Substitutions in a minibinder for an Acidianus DUF99 family protein

The target is a DUF99 family protein from Acidianus: MKIIGIGHEDFEEEGKIAKDFGGVYIGNKLILLEDLMKNEDEVIIIDSLRREGFIVMTVENIYPGIFSYNELENYLLNAKIKGISPRITIVAFSKNYEELVRCFLNCKLSKK

The starting binder is: NSSLSINIRLFIKKNGVPQEVIITVKENFGSKKERKKARKKVIKKGKKKIRKAVKIIDEIEEAN

Structure prediction before any mutation:
């Protein structure tokens, strides 16, 4: 399992918490996703949500349009074509939900 | 009177059927001092519900 933080703008810092859970933060360098996801069974992608909220979405089979044809979807589809298709969990949240997101990640990673 | 709330949406599959689990916690308050206490309560209750939800998700994933 690998934890990858992303962010499209300098003010989108929510994904940086990935580093606190043994993951990496790649910002908008989505080209790096393919190598990071290689040989993984599950990948957690942590992103910003531009509205107030906290969303978790687990996708076992990515398909066109699942994220409304955004840039992330494009890179994930390209990886799938190359045989790189882990289970993908998207964690997207606004800053006021950070404590709750950390609780979710701690529980998800603990298995106990 | 005013309130604080949180809303968390989890999109999971149970027995192959897509589901949405919504976690909602709300607390009321009447003053600035009470608002700070209400926020702590909302987060504390939210954490408890998240822990329960993760256990359910893990059980579903193990069953598949």
């Amino acid at each position: 399992m690998k934890i990858i933080g992303i962010g499209h703008e300098d003010f989108e810092e929510e994904g940086k918490i990935a580093k606190d859970f043994g993951g990496v933060y790649i910002g908008n360098k989505l080209i790096l996703l393919e190598d990071l996801m290689k040989n993984e069974d599950e990948v957690i992608i942590i992103d910003s949500l531009r509205r107030e909220g906290f969303i978790v979405m687990t996708v076992e089979n990515i398909y066109p349009g699942i994220f409304s044809y955004n840039e992330l979807e494009n890179y994930l589809l390209n990886a799938k074509i190359k045989g790189i298709s882990p289970r993908i969990t998207i964690v997207a949240f606004s800053k006021n939900y950070e404590e709750l997101v950390r609780c979710f990640l701690n529980c998800k990673l603990s298995k106990k | 009177n005013s309130s604080l709330s949180i809303n968390i949406r989890l999109f999971i599959k149970k027995n192959g059927v897509p589901q949405e689990v919504i976690i909602t916690v709300k607390e009321n308050f009447g003053s600035k001092k009470e608002r700070k206490k209400a926020r702590k309560k909302v987060i504390k209750k939210g954490k408890k519900k998240i822990r329960k939800a993760v256990k359910i998700i893990d059980e579903i994933e193990e069953a598949n």

All structures and outcomes described here are computed predictions, and none has been measured in an experiment.

Q: The first trial makes the substitution G46P in the binder's helix. How does predicted affinity change?

A: Predicted affinity falls sharply. G46 only grazes target L100, and with proline there the binder has no reliable placement. Proline lacks a backbone amide hydrogen and tends to kink helices, which may distort this one where it passes the target. The starting design remains the parent sequence, the one on which the next trial builds.

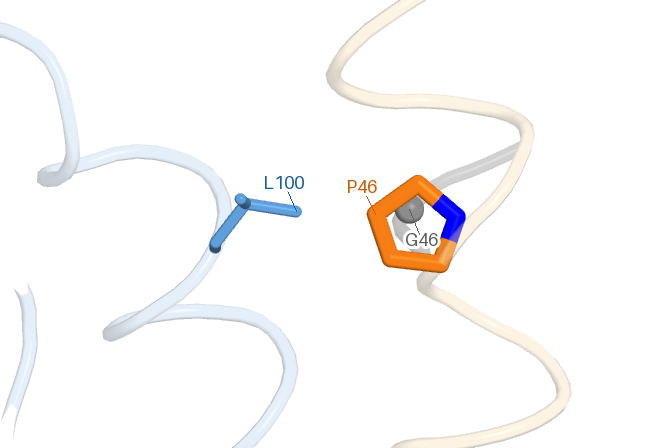
G46P is shown near target L100, with the old residue in gray, the new one in orange and the target's residue in blue. The close-ups each come from a single predicted structure, whose polar contacts are dashed; a bond that most other predictions lack is treated as absent in the text.

Q: Does the variant with I8P, in the binder's strand, hold the target more tightly?

A: Seemingly not; its predicted grip loosens. I8 rests against target F54 and Y97, whereas proline finds no lasting contact. The binder shifts, and its I6 and N7 lose their hold on target Y97. Proline probably both removes useful hydrophobic surface and disturbs the strand. The parent sequence is kept.

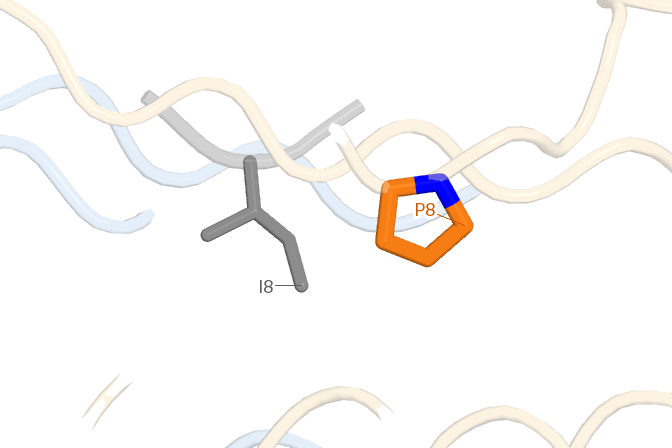
I8P is shown with the old binder laid onto the new pose.

Q: In which direction do I6R, I50A and D58S together shift affinity?

A: Downward; predicted affinity drops steeply, so all three are discarded. In the parent sequence, I6 lies against target Y97 and L100, I50 against L100, C103 and F104, and D58 forms a salt bridge with target K108. The variant cannot be placed with confidence. Losing hydrophobic packing and a charge pair at once could explain this, but no single substitution can be blamed.

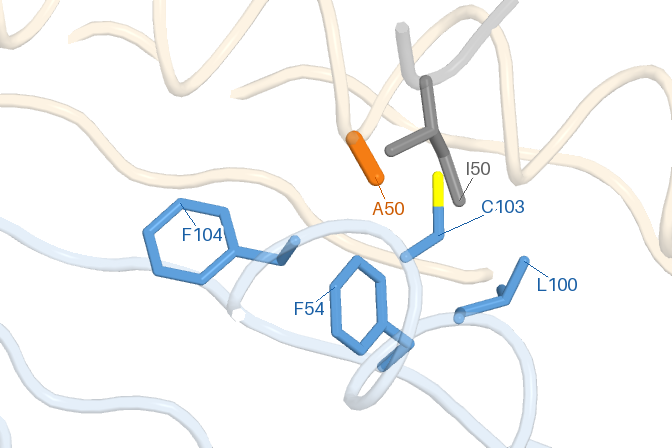
I50A is shown with target F54, L100, C103 and F104.

Q: Does I8A reduce how well the binder holds the target?

A: Yes, the modelled hold is reduced. Alanine keeps this strand position's contact with target F54 but no longer reaches Y97. Binder L10 and I50 pick up contacts with target F104 and F54 respectively, apparently too little to make up for the shorter side chain. I8 stays.

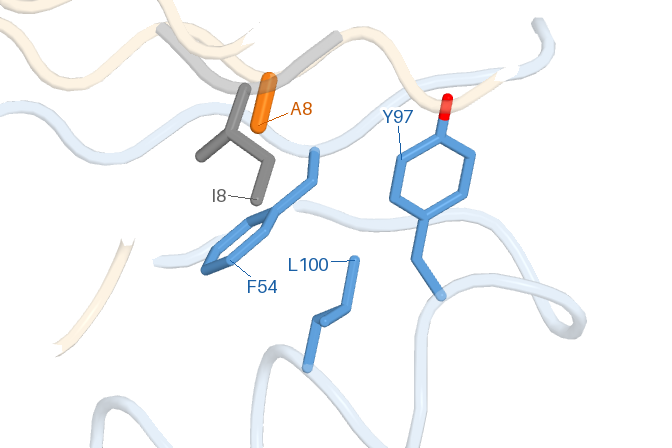
I8A is shown with target F54, Y97 and L100.

Q: Does G46Q weaken or strengthen the binder's grip?

A: It greatly weakens the predicted grip, and no dependable binding arrangement emerges. Glutamine is normally comfortable in a helix, so helix breaking cannot readily explain both this result and that of proline. A likelier shared cause is that the helix passes too close to target L100 to leave room for either side chain. G46 is retained.

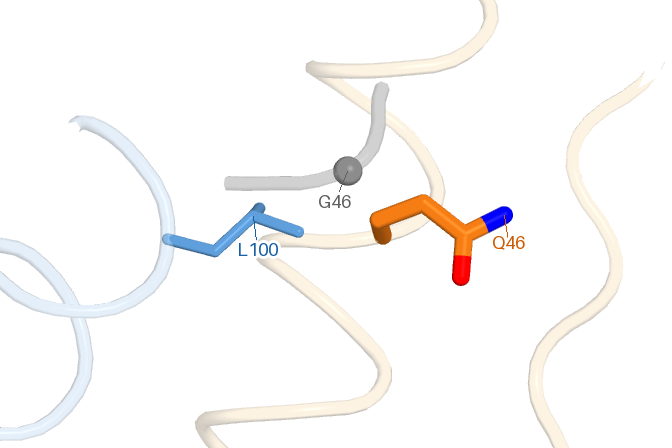
G46Q is shown beside target L100.

Q: This trial combines R9H in the strand with I43V and E61K in the helix. What happens to predicted affinity?

A: Predicted affinity rises greatly, and the variant becomes the parent sequence. The backbone of R9 forms hydrogen bonds with target F54 and V56, but that of H9 pairs with V56 and T58. The binder's strand has slid two residues along the target's strand, a change of register. Binder N7 now pairs with target F54, I6 leaves Y97 for F54, and L4 reaches E52.

In the helix, position 43 moves from target E99 to Y97, and position 61 trades a salt bridge with target K108 for bridges with D41 and E42. The new register may fit better, though this trial cannot say which substitution brings it about.

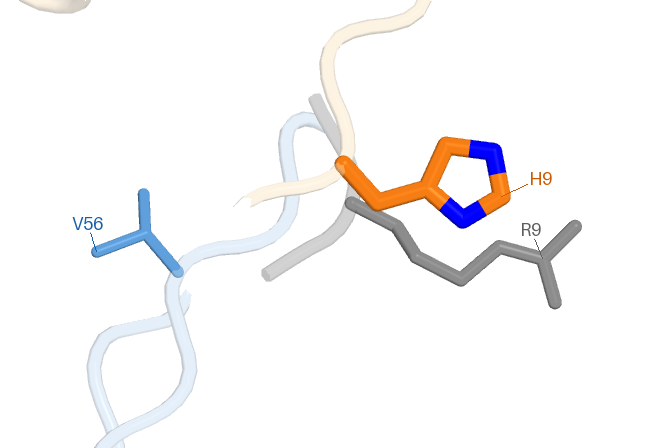
R9H is shown with target V56, the old binder laid onto the new pose.

Q: Does the K61E variant, which restores the original glutamate, hold on more tightly?

A: Seemingly yes; predicted binding improves, and E61 is carried forward. Near the end of the helix, it gives up lysine's bridges to target D41 and E42 and instead lies against R87 in a salt bridge. That pairing appears to outweigh both the nearby negative charge of E42 and the loss of the bridge from binder D58 to target K108. The previous gain therefore does not require E61K, leaving R9H, I43V or both as its likely source.

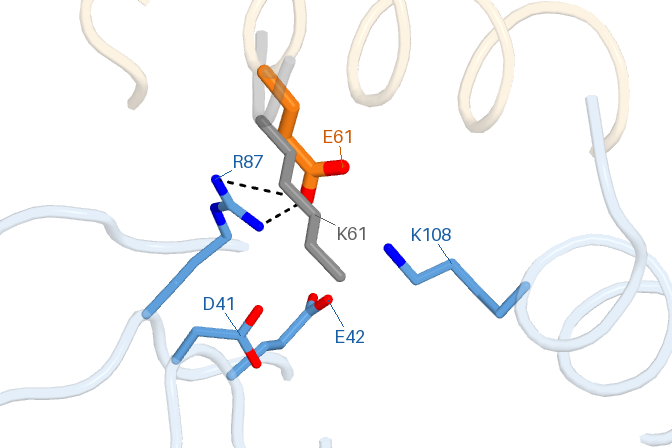
K61E is shown with target D41, E42, R87 and K108.

Q: Which way does I50A, made alone, shift affinity?

A: Downward; affinity is expected to drop. From the helix, I50 reaches into a hydrophobic patch formed by target F54, L100, C103 and F104, while alanine merely brushes L100 and F104. Binder V43, K47 and R51 gain contacts around the patch, but these apparently cannot replace a side chain that fills it. The parent sequence keeps I50.

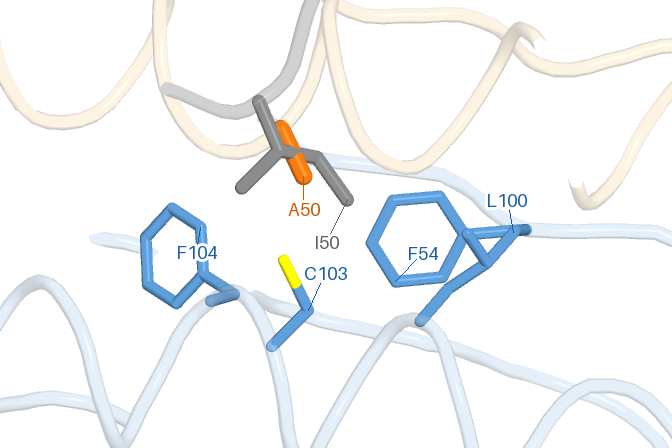
I50A is shown among target F54, L100, C103 and F104.

Q: Do H9M, V43Y and I57N together reduce the binder's hold?

A: Yes, the predicted hold is much reduced, and none is kept. In the parent sequence, the H9 backbone pairs with target V56 and T58, V43 leans on Y97, and I57 skims T58, R87 and K108. The variant has no trustworthy placement. Tyrosine might crowd the helix against the target, and asparagine is a poor helix former, but the three effects cannot be separated.

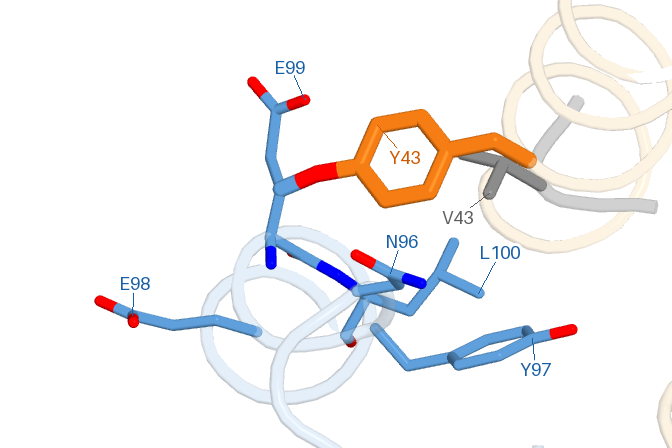
V43Y is shown with target N96, Y97, E98, E99 and L100.

Q: Would the strand substitutions I6F, F11R and I12R weaken or strengthen the grip?

A: They weaken the computed grip severely. I6 sits against target F54 and L100, but F6 has no stable partner. F11 covers target M57 and V59 while its backbone pairs with T58 and E60, and I12 touches E60. In their place, R11 only grazes target Y63 and R12 rests on it.

The binder moves, and N7 loses its backbone pairing too. Arginine probably suits the nonpolar M57 and V59 poorly, although any of the three substitutions could contribute. The parent sequence stands.

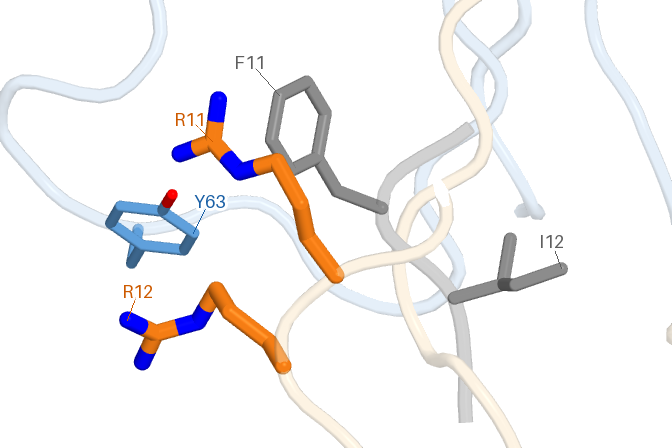
F11R and I12R are shown with target Y63, the old binder laid onto the new pose.

Q: What change in predicted affinity follows from R35Y in the helix?

A: Predicted affinity falls a long way, so R35 stays. Arginine forms a salt bridge with target E52, whereas the uncharged tyrosine makes no persistent contact. The binder slips toward its starting arrangement, with I6 and N7 back on target Y97 and I8 on F54. This suggests that a charge pair on the helix helps hold the strand in its newer register.

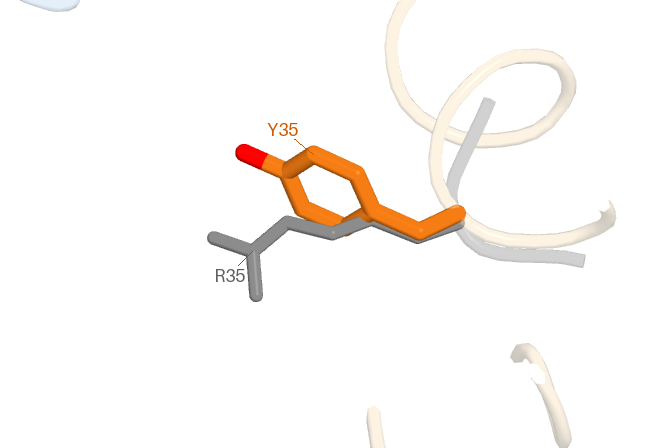
R35Y is shown with the old binder laid onto the new pose.

Q: Does a variant carrying L4D, S5D and R35E hold the target more tightly?

A: Seemingly not; its predicted grip is far looser, and it is set aside. In the parent sequence, L4 and R35 both meet target E52, while S5 lightly touches G53 and F54. No convincing pose is found with acidic residues at these positions. Repulsion from E52 is a plausible reason, though the share of each substitution is unknown.

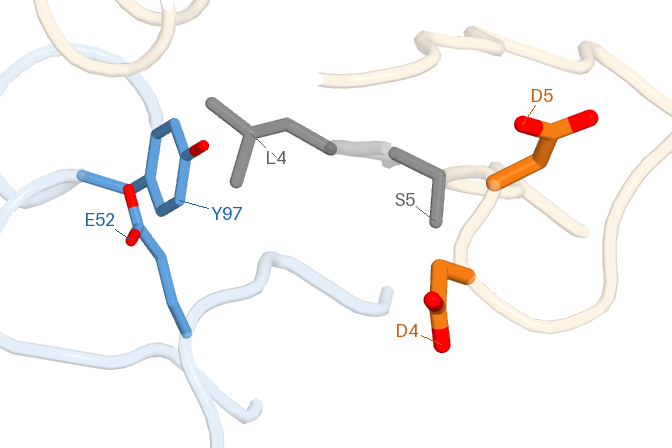
L4D and S5D are shown with target E52 and Y97, the variant laid onto the earlier design's pose.

Q: In which direction does R39Y, a helical turn beyond R35, move affinity?

A: Downward; predicted affinity drops by a wide margin. R39 forms a salt bridge with target E52 and lies along N96 and Y97. Tyrosine offers only a hydrogen bond to the N96 backbone, and the strand again returns to contacts seen in the starting design. The parent sequence is unchanged, and its pose appears to rely on both arginines.

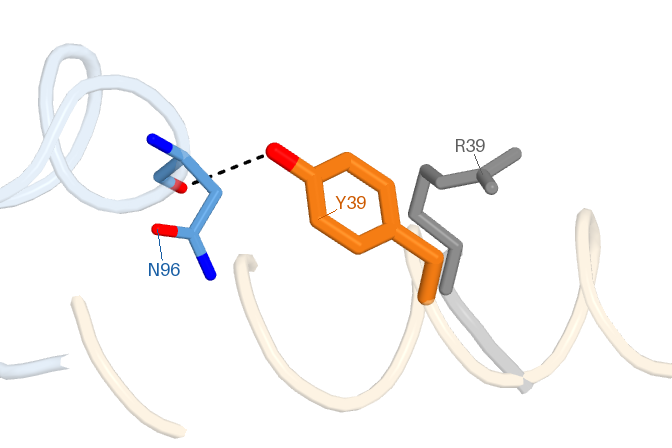
R39Y is shown with target N96, the old binder laid onto the new pose.

Q: Does E61D reduce how well the binder holds on?

A: No, the predicted hold becomes firmer, and D61 enters the parent sequence. Aspartate keeps the salt bridge with target R87 but, being a carbon shorter, no longer sits close to target E42. Binder D58 also gains a salt bridge with target K111. Less repulsion and this added pairing probably outweigh the loss of glutamate's packing against R87.

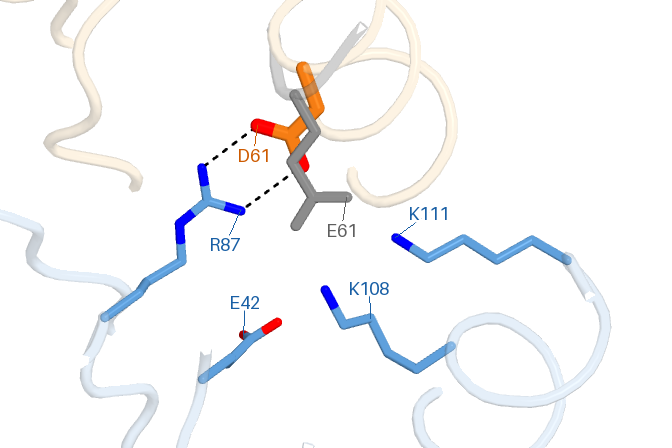
E61D is shown with target E42, R87, K108 and K111.

Q: Is the grip weakened or strengthened by I8M?

A: It is predicted to be greatly weakened. In the current register, I8 lies against target V56. Methionine instead settles among target F54, Y97 and L100, and the strand slides back, with H9 pairing with F54 and L4 leaving E52. The longer, flexible side chain may favor the old register, so a residue can gain contacts while the whole design loses ground. I8 is retained.

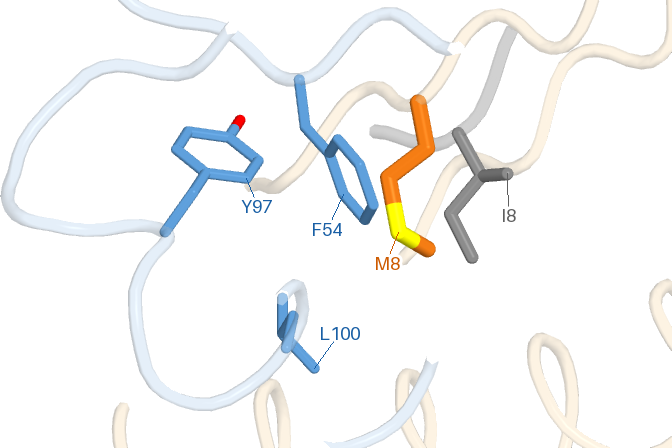
I8M is shown with target F54, Y97 and L100, the old binder laid onto the new pose.

Q: How does predicted affinity respond to R39K?

A: Predicted affinity falls steeply, and R39 stays. Lysine preserves the positive charge but sustains none of arginine's contacts with target E52, N96 and Y97, and the strand reverts toward its original pairing. Taken with R39Y, this suggests that neither charge nor a flat side chain suffices alone. Arginine's guanidinium group supplies both.

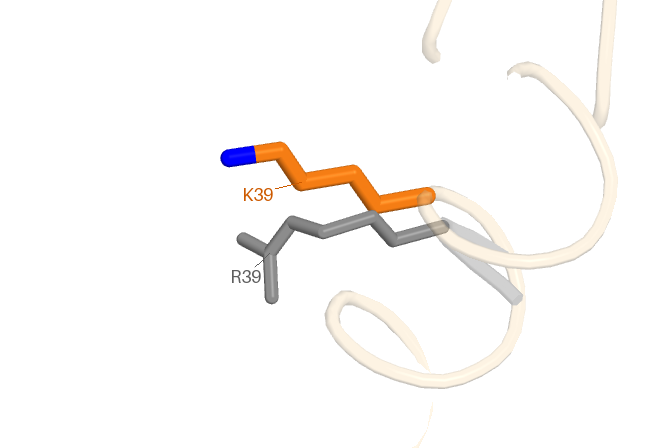
R39K is shown with the old binder laid onto the new pose.

Q: Does the I50W variant hold the target more tightly?

A: Seemingly not; its modelled grip loosens drastically, and I50 is kept. Isoleucine fits among target F54, L100, C103 and F104, but with tryptophan the binder cannot be reliably positioned. Since alanine also fares worse, size appears to matter in both directions: alanine underfills the patch and tryptophan probably overfills it.

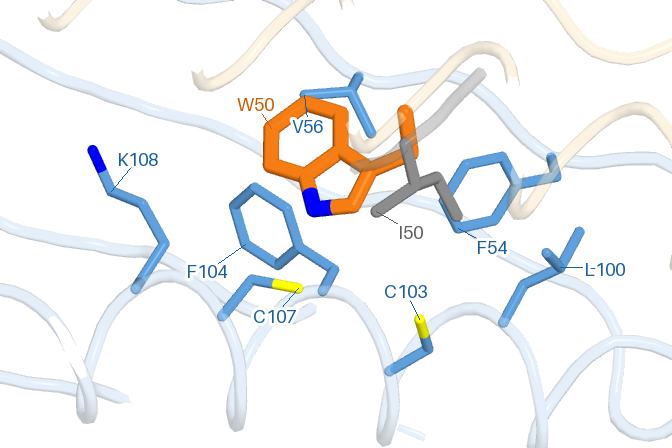
I50W is shown with target F54, V56, L100, C103, F104, C107 and K108.

The best design carries R9H, I43V and E61D, and is predicted to bind far better than the start, with a confidently modelled interface: NSSLSINIHLFIKKNGVPQEVIITVKENFGSKKERKKARKKVVKKGKKKIRKAVKIIDEIDEAN

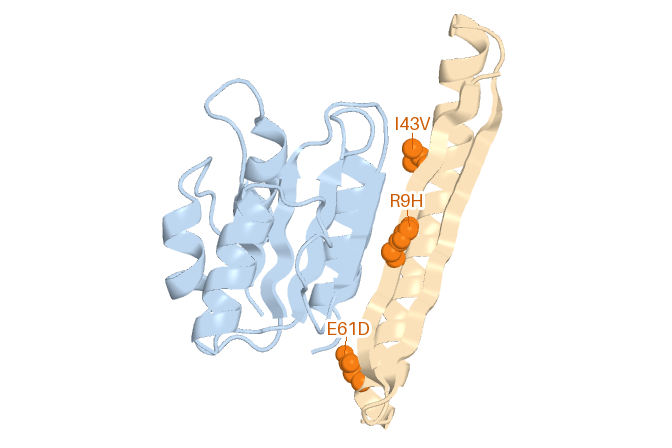
The final complex is shown with the target in pale blue, the binder in pale orange and the side chains from R9H, I43V and E61D as orange spheres.

For this target, the predictions favor a binder strand whose positions 7, 9 and 11 pair through their backbones with the target strand from F54 to E60. Hydrophobic side chains support that pairing, with I6 on target F54 and L100, I8 on V56, and F11 on M57 and V59. H9 and V43 accompany the preferred register, although their separate contributions are unresolved.

Along the binder's helix, the predictions favor a medium-sized hydrophobic residue, isoleucine, at position 50, and arginines at 35 and 39 facing target E52. At position 61 they prefer a short acidic side chain that reaches target R87 while staying clear of E42, with D58 nearby pairing with target K111.

They argue against proline, alanine or methionine at position 8, alanine or tryptophan at 50, tyrosine at 35 or 39, and even lysine at 39. Glycine is preferred to proline or glutamine at 46, at least in the starting pose. Less certainly, because the substitutions came in groups, they also discourage acidic residues near target E52 and arginines in place of the binder's hydrophobic F11 and I12.